# Mutating a nanobody against the repressor ArsD

The target is the arsenical resistance operon repressor ArsD from Syntrophothermus: MADEKVLVEVFDGKAVAIGCGCSAPCGSDEGCGADISWKEATEKLACDLSRTYGEKVEVKYVDTREKGIKAYPMIQRLAEVGYPFPIISIGGKPRLAGAIDVEQIQSMLDEVLSA

The starting nanobody, numbered sequentially rather than by an antibody scheme: EVQLLESGGGLVQAGDSLRLSCAASGRTSSIYAMGWFRQAPGKEREFVAAINLRSGSTYYADSVKGRFTISRDNAKNTVYLQMNSLKPEDTAIYYCAAAELLSDNLGHLDVVADYWGQGTQVTVSS

Predicted starting complex, target first:
Amino acid sequence: MADEKVLVEVFDGKAVAIGCGCSAPCGSDEGCGADISWKEATEKLACDLSRTYGEKVEVKYVDTREKGIKAYPMIQRLAEVGYPFPIISIGGKPRLAGAIDVEQIQSMLDEVLSA
Amino acid sequence: EVQLLESGGGLVQAGDSLRLSCAASGRTSSIYAMGWFRQAPGKEREFVAAINLRSGSTYYADSVKGRFTISRDNAKNTVYLQMNSLKPEDTAIYYCAAAELLSDNLGHLDVVADYWGQGTQVTVSS
């Protein structure tokens, strides 16, 4: 019965192209097919959560482009139907997709930890 | 556990209005999205409407836009589906669904729904 940390996993992966892509004159300055990385934002999240929860919470960044999404079947299913990265699991369950919202993640963690 | 109870279904004439309710009970603080699906005989279940319970953002299937309105009463843990200008093609069993996943991708609530109601029949005669 060692310490039981609540695991927050931030899954990153290949963005589903919905808007501007390789088509010529879009209004966006962004290049076609650009991969967006959530790694630095996850590091900031980890700092913010460590400040609030200390040892009770662990934050892990998972780049599904590197680790193969097959290791994470639920994340794969969510991505396949168009849920946007980042996908955030708390306690092994996906709880947030599309953004790193620190306040919302804290609210979910408070609920889990008060249980 | 969360339980979902639909009500308000019935038999109506084309052009009529009907309001469905879905009341959530139990551990409702963990629910971030709710929505409605429908299944007609011999067809696959299809998405109708969903609402993000935090932001109030809504999303509708193209077939019901402008006719149906989803709304919420968070104090009662209830969502409503106001169905106006009903057509015979709207005849189906309507199911309420709820999810613990927060996302603005409401059109695929069926993939992430943790809880489903038993369904309420809506029949629209011509």

All structures and effects here come from comparing computer predictions, with nothing measured.

## D104->S + N105->Y

What do serine and tyrosine do at these neighboring CDR3 positions?

Result: Predicted affinity increases, and this variant becomes the template. N105 hydrogen-bonds to the target's G82 and Y83; tyrosine instead bonds to the V81 backbone and lies across V81, G82 and Y83. S104 grazes the target's P84 and A97, where aspartate had no steady contact. The ring's broader coverage may help, but neither mutation is tested alone.

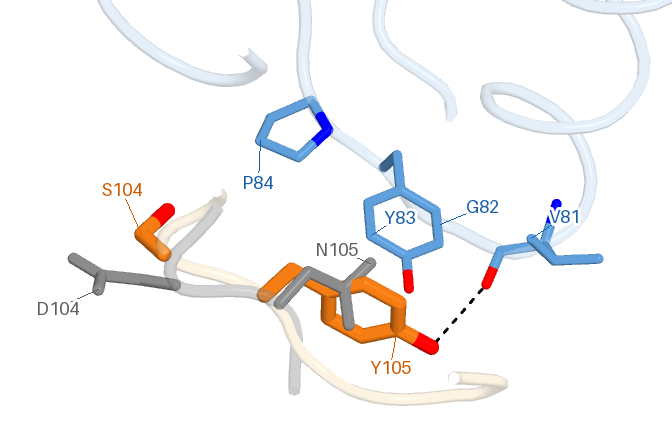
D104->S + N105->Y near the target's V81, G82, Y83 and P84, with old side chains gray, new ones orange and target residues blue. Throughout, dashed lines are the polar contacts of just the one model drawn; some don't hold up in repeat predictions, and the text doesn't count them.

## V111->Q

How does a polar side chain fare at this CDR3 position?

Result: The calculation disfavors it. Valine rests against the target's helical R77 and V81, while glutamine offers only a hydrogen bond to R77. That bond probably cannot repay the lost nonpolar contact.

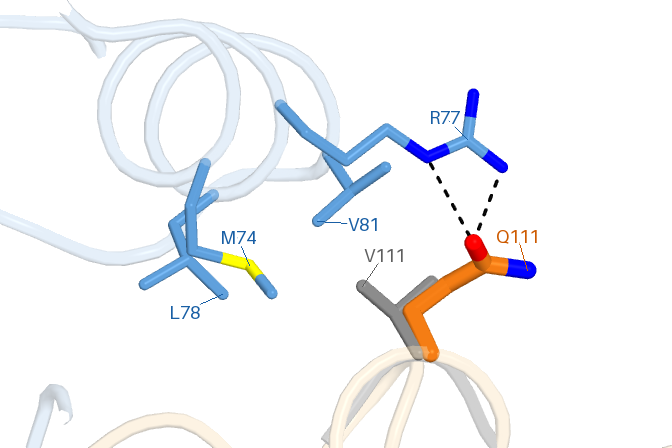
V111->Q beside the target's M74, R77, L78 and V81.

## S29->Y

Does a larger residue in CDR1 make a difference?

Result: Predicted affinity is essentially unchanged, so S29 stays. Tyrosine leans on the target's E111, which serine only brushes in the template, but the extra contact seems to be worth little.

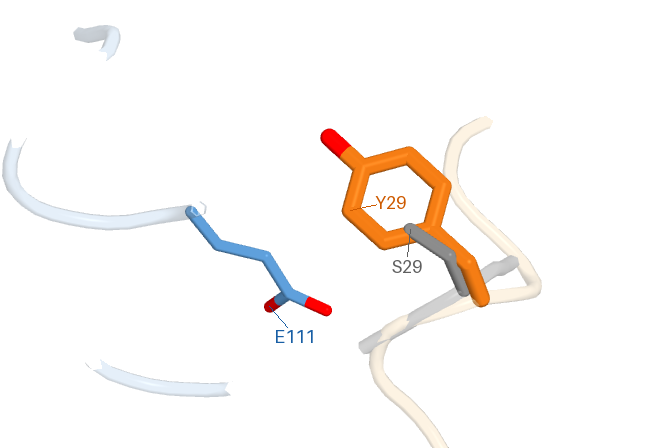
S29->Y beside the target's E111.

## E100->D + G107->W

What follows from a shorter acid and an added tryptophan in CDR3?

Result: The predicted loss is large. Aspartate keeps glutamate's salt bridge to the target's K93 and adds one to R95, though it no longer nestles against K93. Tryptophan loses glycine's backbone hydrogen bond to the target's Y83 and finds no steady partner. The loop may need glycine's flexibility, but either mutation could be responsible.

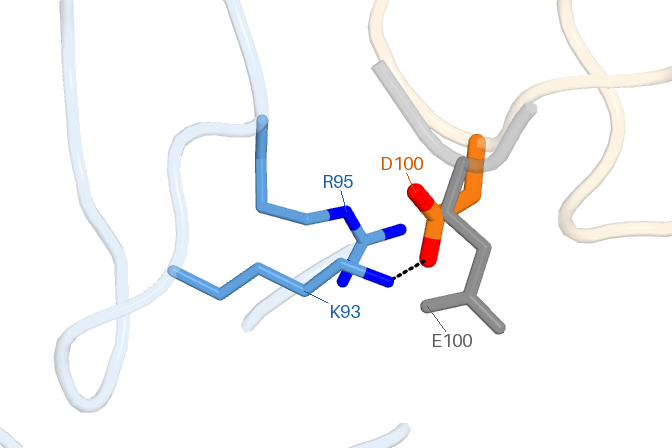
E100->D with the target's K93 and R95.

## Y105->F + L109->V

What happens when CDR3 gives up a hydroxyl and shortens a leucine?

Result: Predicted affinity decreases sharply. Phenylalanine lacks the hydroxyl that could link Y105 to the target's V81 backbone, while L109 only skims the target's Y83. The variant cannot be placed reliably, so its contacts offer no explanation.

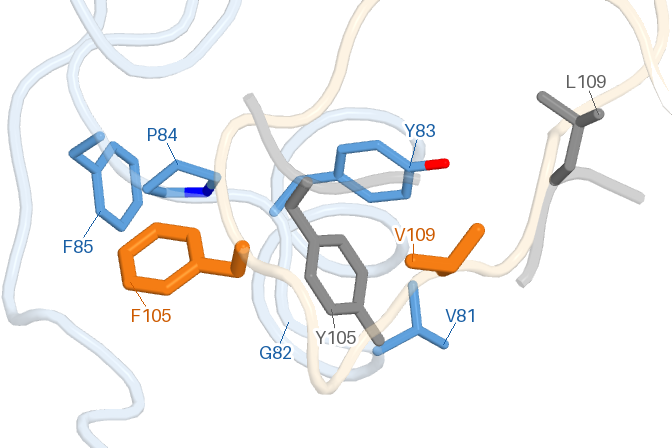
Y105->F + L109->V laid onto the template's pose, near the target's V81, G82, Y83, P84 and F85.

## L101->V + V111->I

How does CDR3 respond when one nonpolar residue shrinks and another grows?

Result: The pair is strongly disfavored by the calculation. L101 fits among the target's Y83, P94, R95 and L96, whereas valine reaches only R95. I111 keeps its partners and adds the target's M74, but the binder's V112 loses Y83. An underfilled site at 101 is a plausible cause.

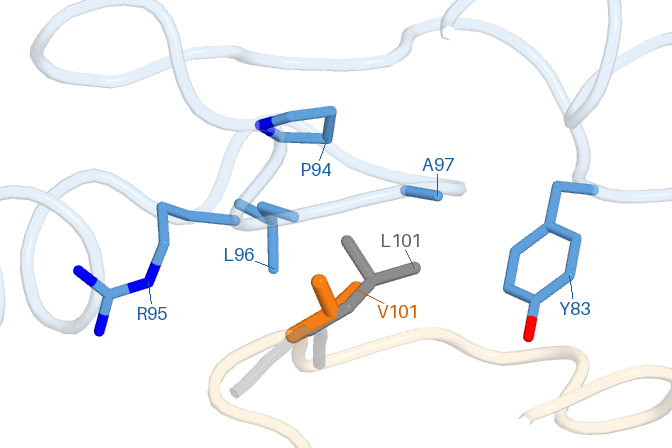
L101->V among the target's Y83, P94, R95, L96 and A97.

## S103->K

How does lysine compare with serine in mid-CDR3?

Result: There is a steep predicted loss. Serine sits against the target's Y83, and a long, charged chain may not fit there. That remains a guess, because the variant has no trustworthy pose.

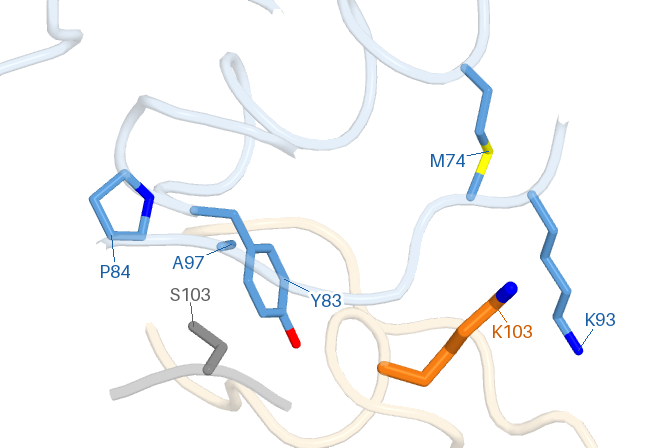
S103->K laid onto the template's pose, near the target's M74, Y83, P84, K93 and A97.

## A99->S

Does adding a hydroxyl at the start of CDR3 matter?

Result: The calculation favors it, and S99 joins the template. Neither residue steadily touches the target, so contacts do not explain the gain. An effect on loop shape is possible.

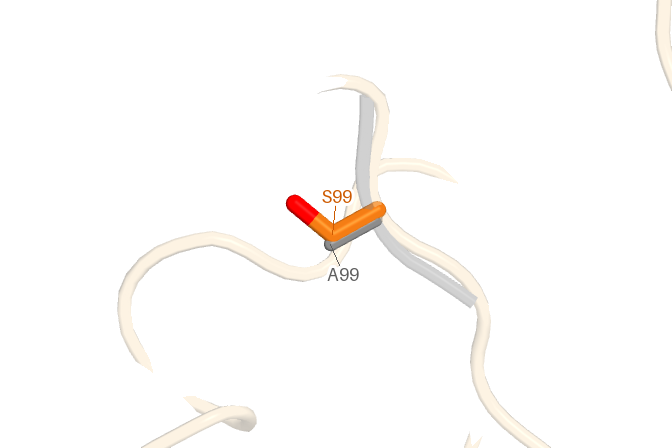
A99->S, with no target residue close enough to draw.

## L101->T + L102->Y

What if two CDR3 leucines become threonine and tyrosine?

Result: Predicted affinity falls a long way. Threonine hydrogen-bonds to the target's P94 backbone and still touches R95, but gives up Y83 and L96. Y102 preserves leucine's contacts, and the binder's V111 and V112 pick up the target's L78. Lost nonpolar bulk at 101 is again the suspect, though not isolated.

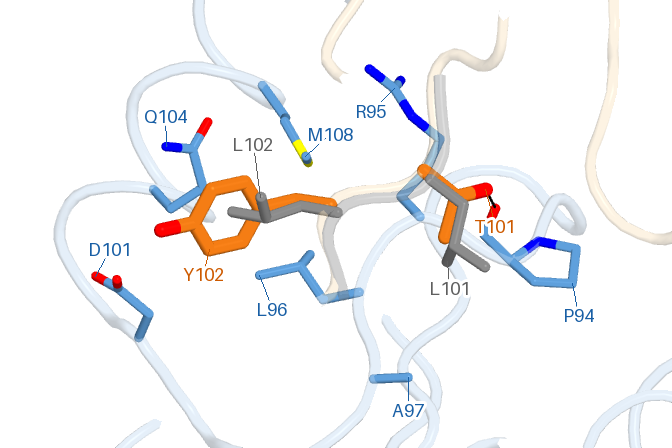
L101->T + L102->Y with the target's P94, R95, L96, A97, D101, Q104 and M108.

## Y32->R

What does arginine do in place of this CDR1 tyrosine?

Result: The calculation finds no real difference, and Y32 stays. Both residues hydrogen-bond to the target's Q104 and touch M108. Arginine adds a salt bridge to E111 but approaches the positive R95, so attraction and repulsion may cancel.

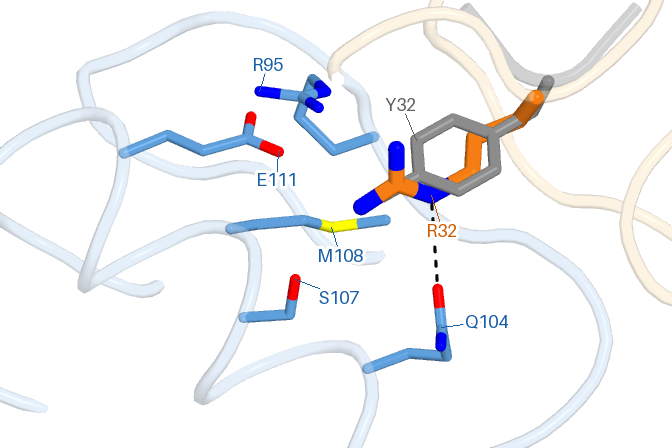
Y32->R near the target's R95, Q104, S107, M108 and E111.

## S103->A

What is the effect of removing this serine's hydroxyl?

Result: Predicted affinity decreases. Both residues touch the target's Y83 and A97, so the contacts leave this unexplained, though it suggests a role for the hydroxyl.

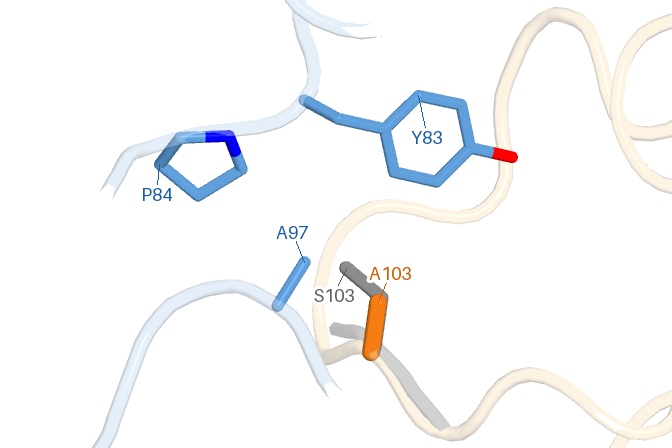
S103->A beside the target's Y83, P84 and A97.

## E100->Y + L101->Y

How do two adjacent tyrosines fare in CDR3?

Result: A large predicted loss follows. The mutations remove the acid paired with the target's K93 and the leucine seated between Y83 and the P94–L96 strand. Two rings may crowd this spot, but the modelled pose is too uncertain to tell.

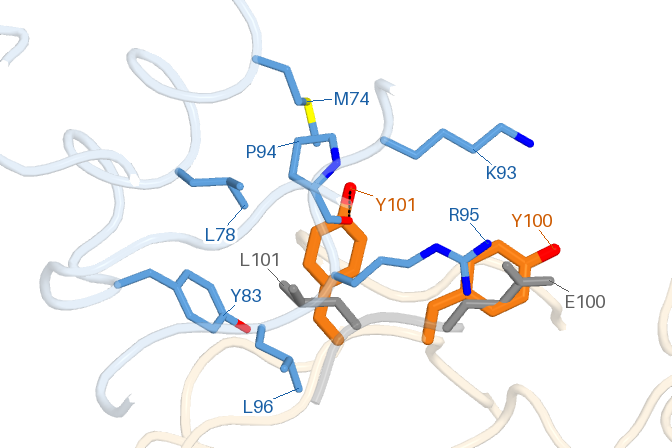
E100->Y + L101->Y with the target's M74, L78, Y83, K93, P94, R95 and L96.

## L101->F

What does phenylalanine alone do here?

Result: It is disfavored by the calculation. The ring keeps leucine's partners and adds the target's L78 and A97. However, the binder's E100 loses its close fit against R95, and G107 its backbone bond to Y83. The extra bulk apparently disturbs the surrounding loop.

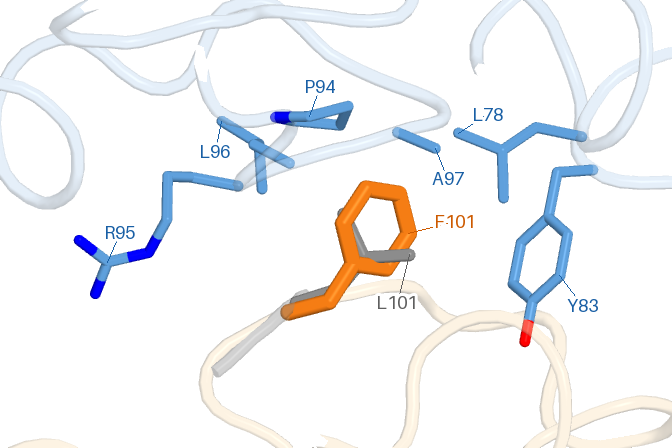
L101->F among the target's L78, Y83, P94, R95, L96 and A97.

## E100->K

What happens when the charge at position 100 is reversed?

Result: Predicted affinity drops. Lysine sits near the target's positive R95, losing the backbone hydrogen bond to it and the salt bridge to K93. The binder's D114 also loses its bridge to K93. These losses together may explain the drop.

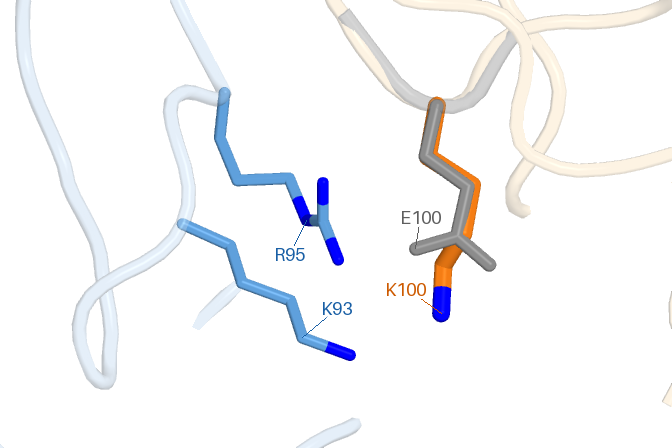
E100->K with the target's K93 and R95.

## L102->S + D110->E

What do a small polar residue and a longer acid bring to CDR3?

Result: They bring a predicted gain and enter the template. S102 keeps the backbone hydrogen bonds to the target's R95 and A97, and trades leucine's contacts with L96 and Q104 for a hydrogen bond to Q104. The binder's Y32 loses its own bond to Q104. Position 110 has no steady contact either way, but could still contribute.

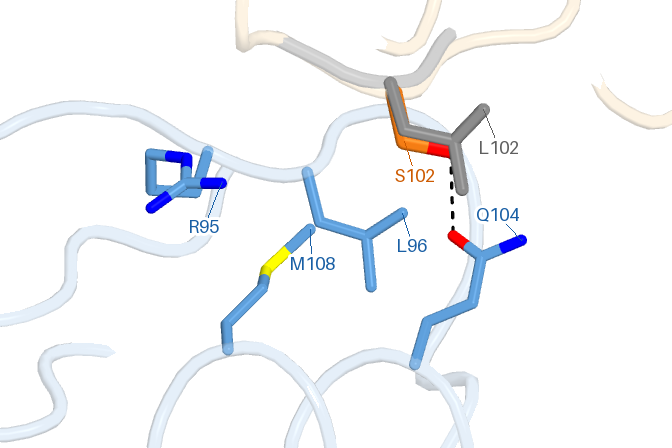
L102->S with the target's R95, L96, Q104 and M108.

## E100->R

How does arginine fare at position 100?

Result: Predicted affinity holds about level, and E100 stays. Like lysine, arginine costs both salt bridges to the target's K93, yet it keeps the backbone hydrogen bond to R95. That bond may matter more than charge, although the template has also changed.

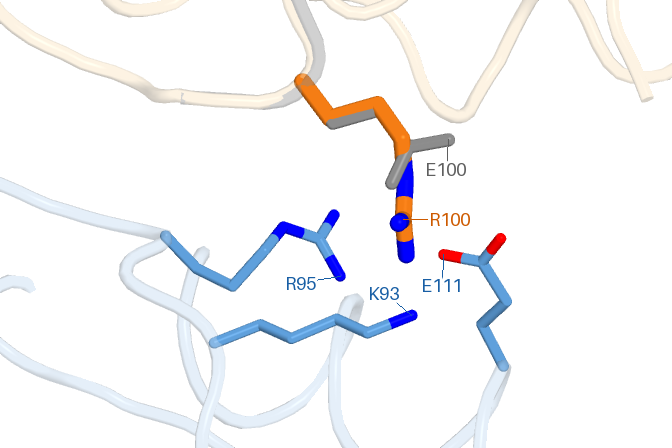
E100->R near the target's K93, R95 and E111.

## What ArsD wants from a binder

The best design carries A99->S + L102->S + D104->S + N105->Y + D110->E. Its predicted affinity is far above the starting design's, and its interface is confidently modelled.

Its sequence is: EVQLLESGGGLVQAGDSLRLSCAASGRTSSIYAMGWFRQAPGKEREFVAAINLRSGSTYYADSVKGRFTISRDNAKNTVYLQMNSLKPEDTAIYYCAASELSSSYLGHLEVVADYWGQGTQVTVSS

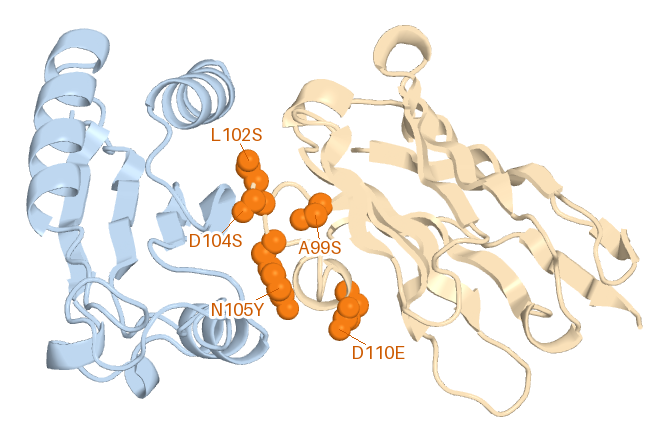
The final complex, with the target pale blue, the binder pale orange and mutated side chains as orange spheres.

The predictions favor a CDR3 that runs along the target's R95–A97 strand, held by backbone hydrogen bonds from positions 100 and 102, and covers the V81–P84 stretch. They favor leucine at 101, between that strand and Y83, and a nonpolar residue at 111, against R77 and V81. Serine is preferred at 103, where it bonds to the target's A97 backbone in the final model, and at 99, for unclear reasons. Y105 and S102 suit the modelled site, although each arrived with a second mutation.

The binder's E100 and D114 pair with the target's K93, but an acid at 100 appears optional, and CDR1 tolerates the mutations tried. The calculation argues against phenylalanine at 101, glutamine at 111, lysine at 100, and lysine or alanine at 103. On evidence from paired mutations only, it also discourages shrinking L101 or putting a bulky residue at G107.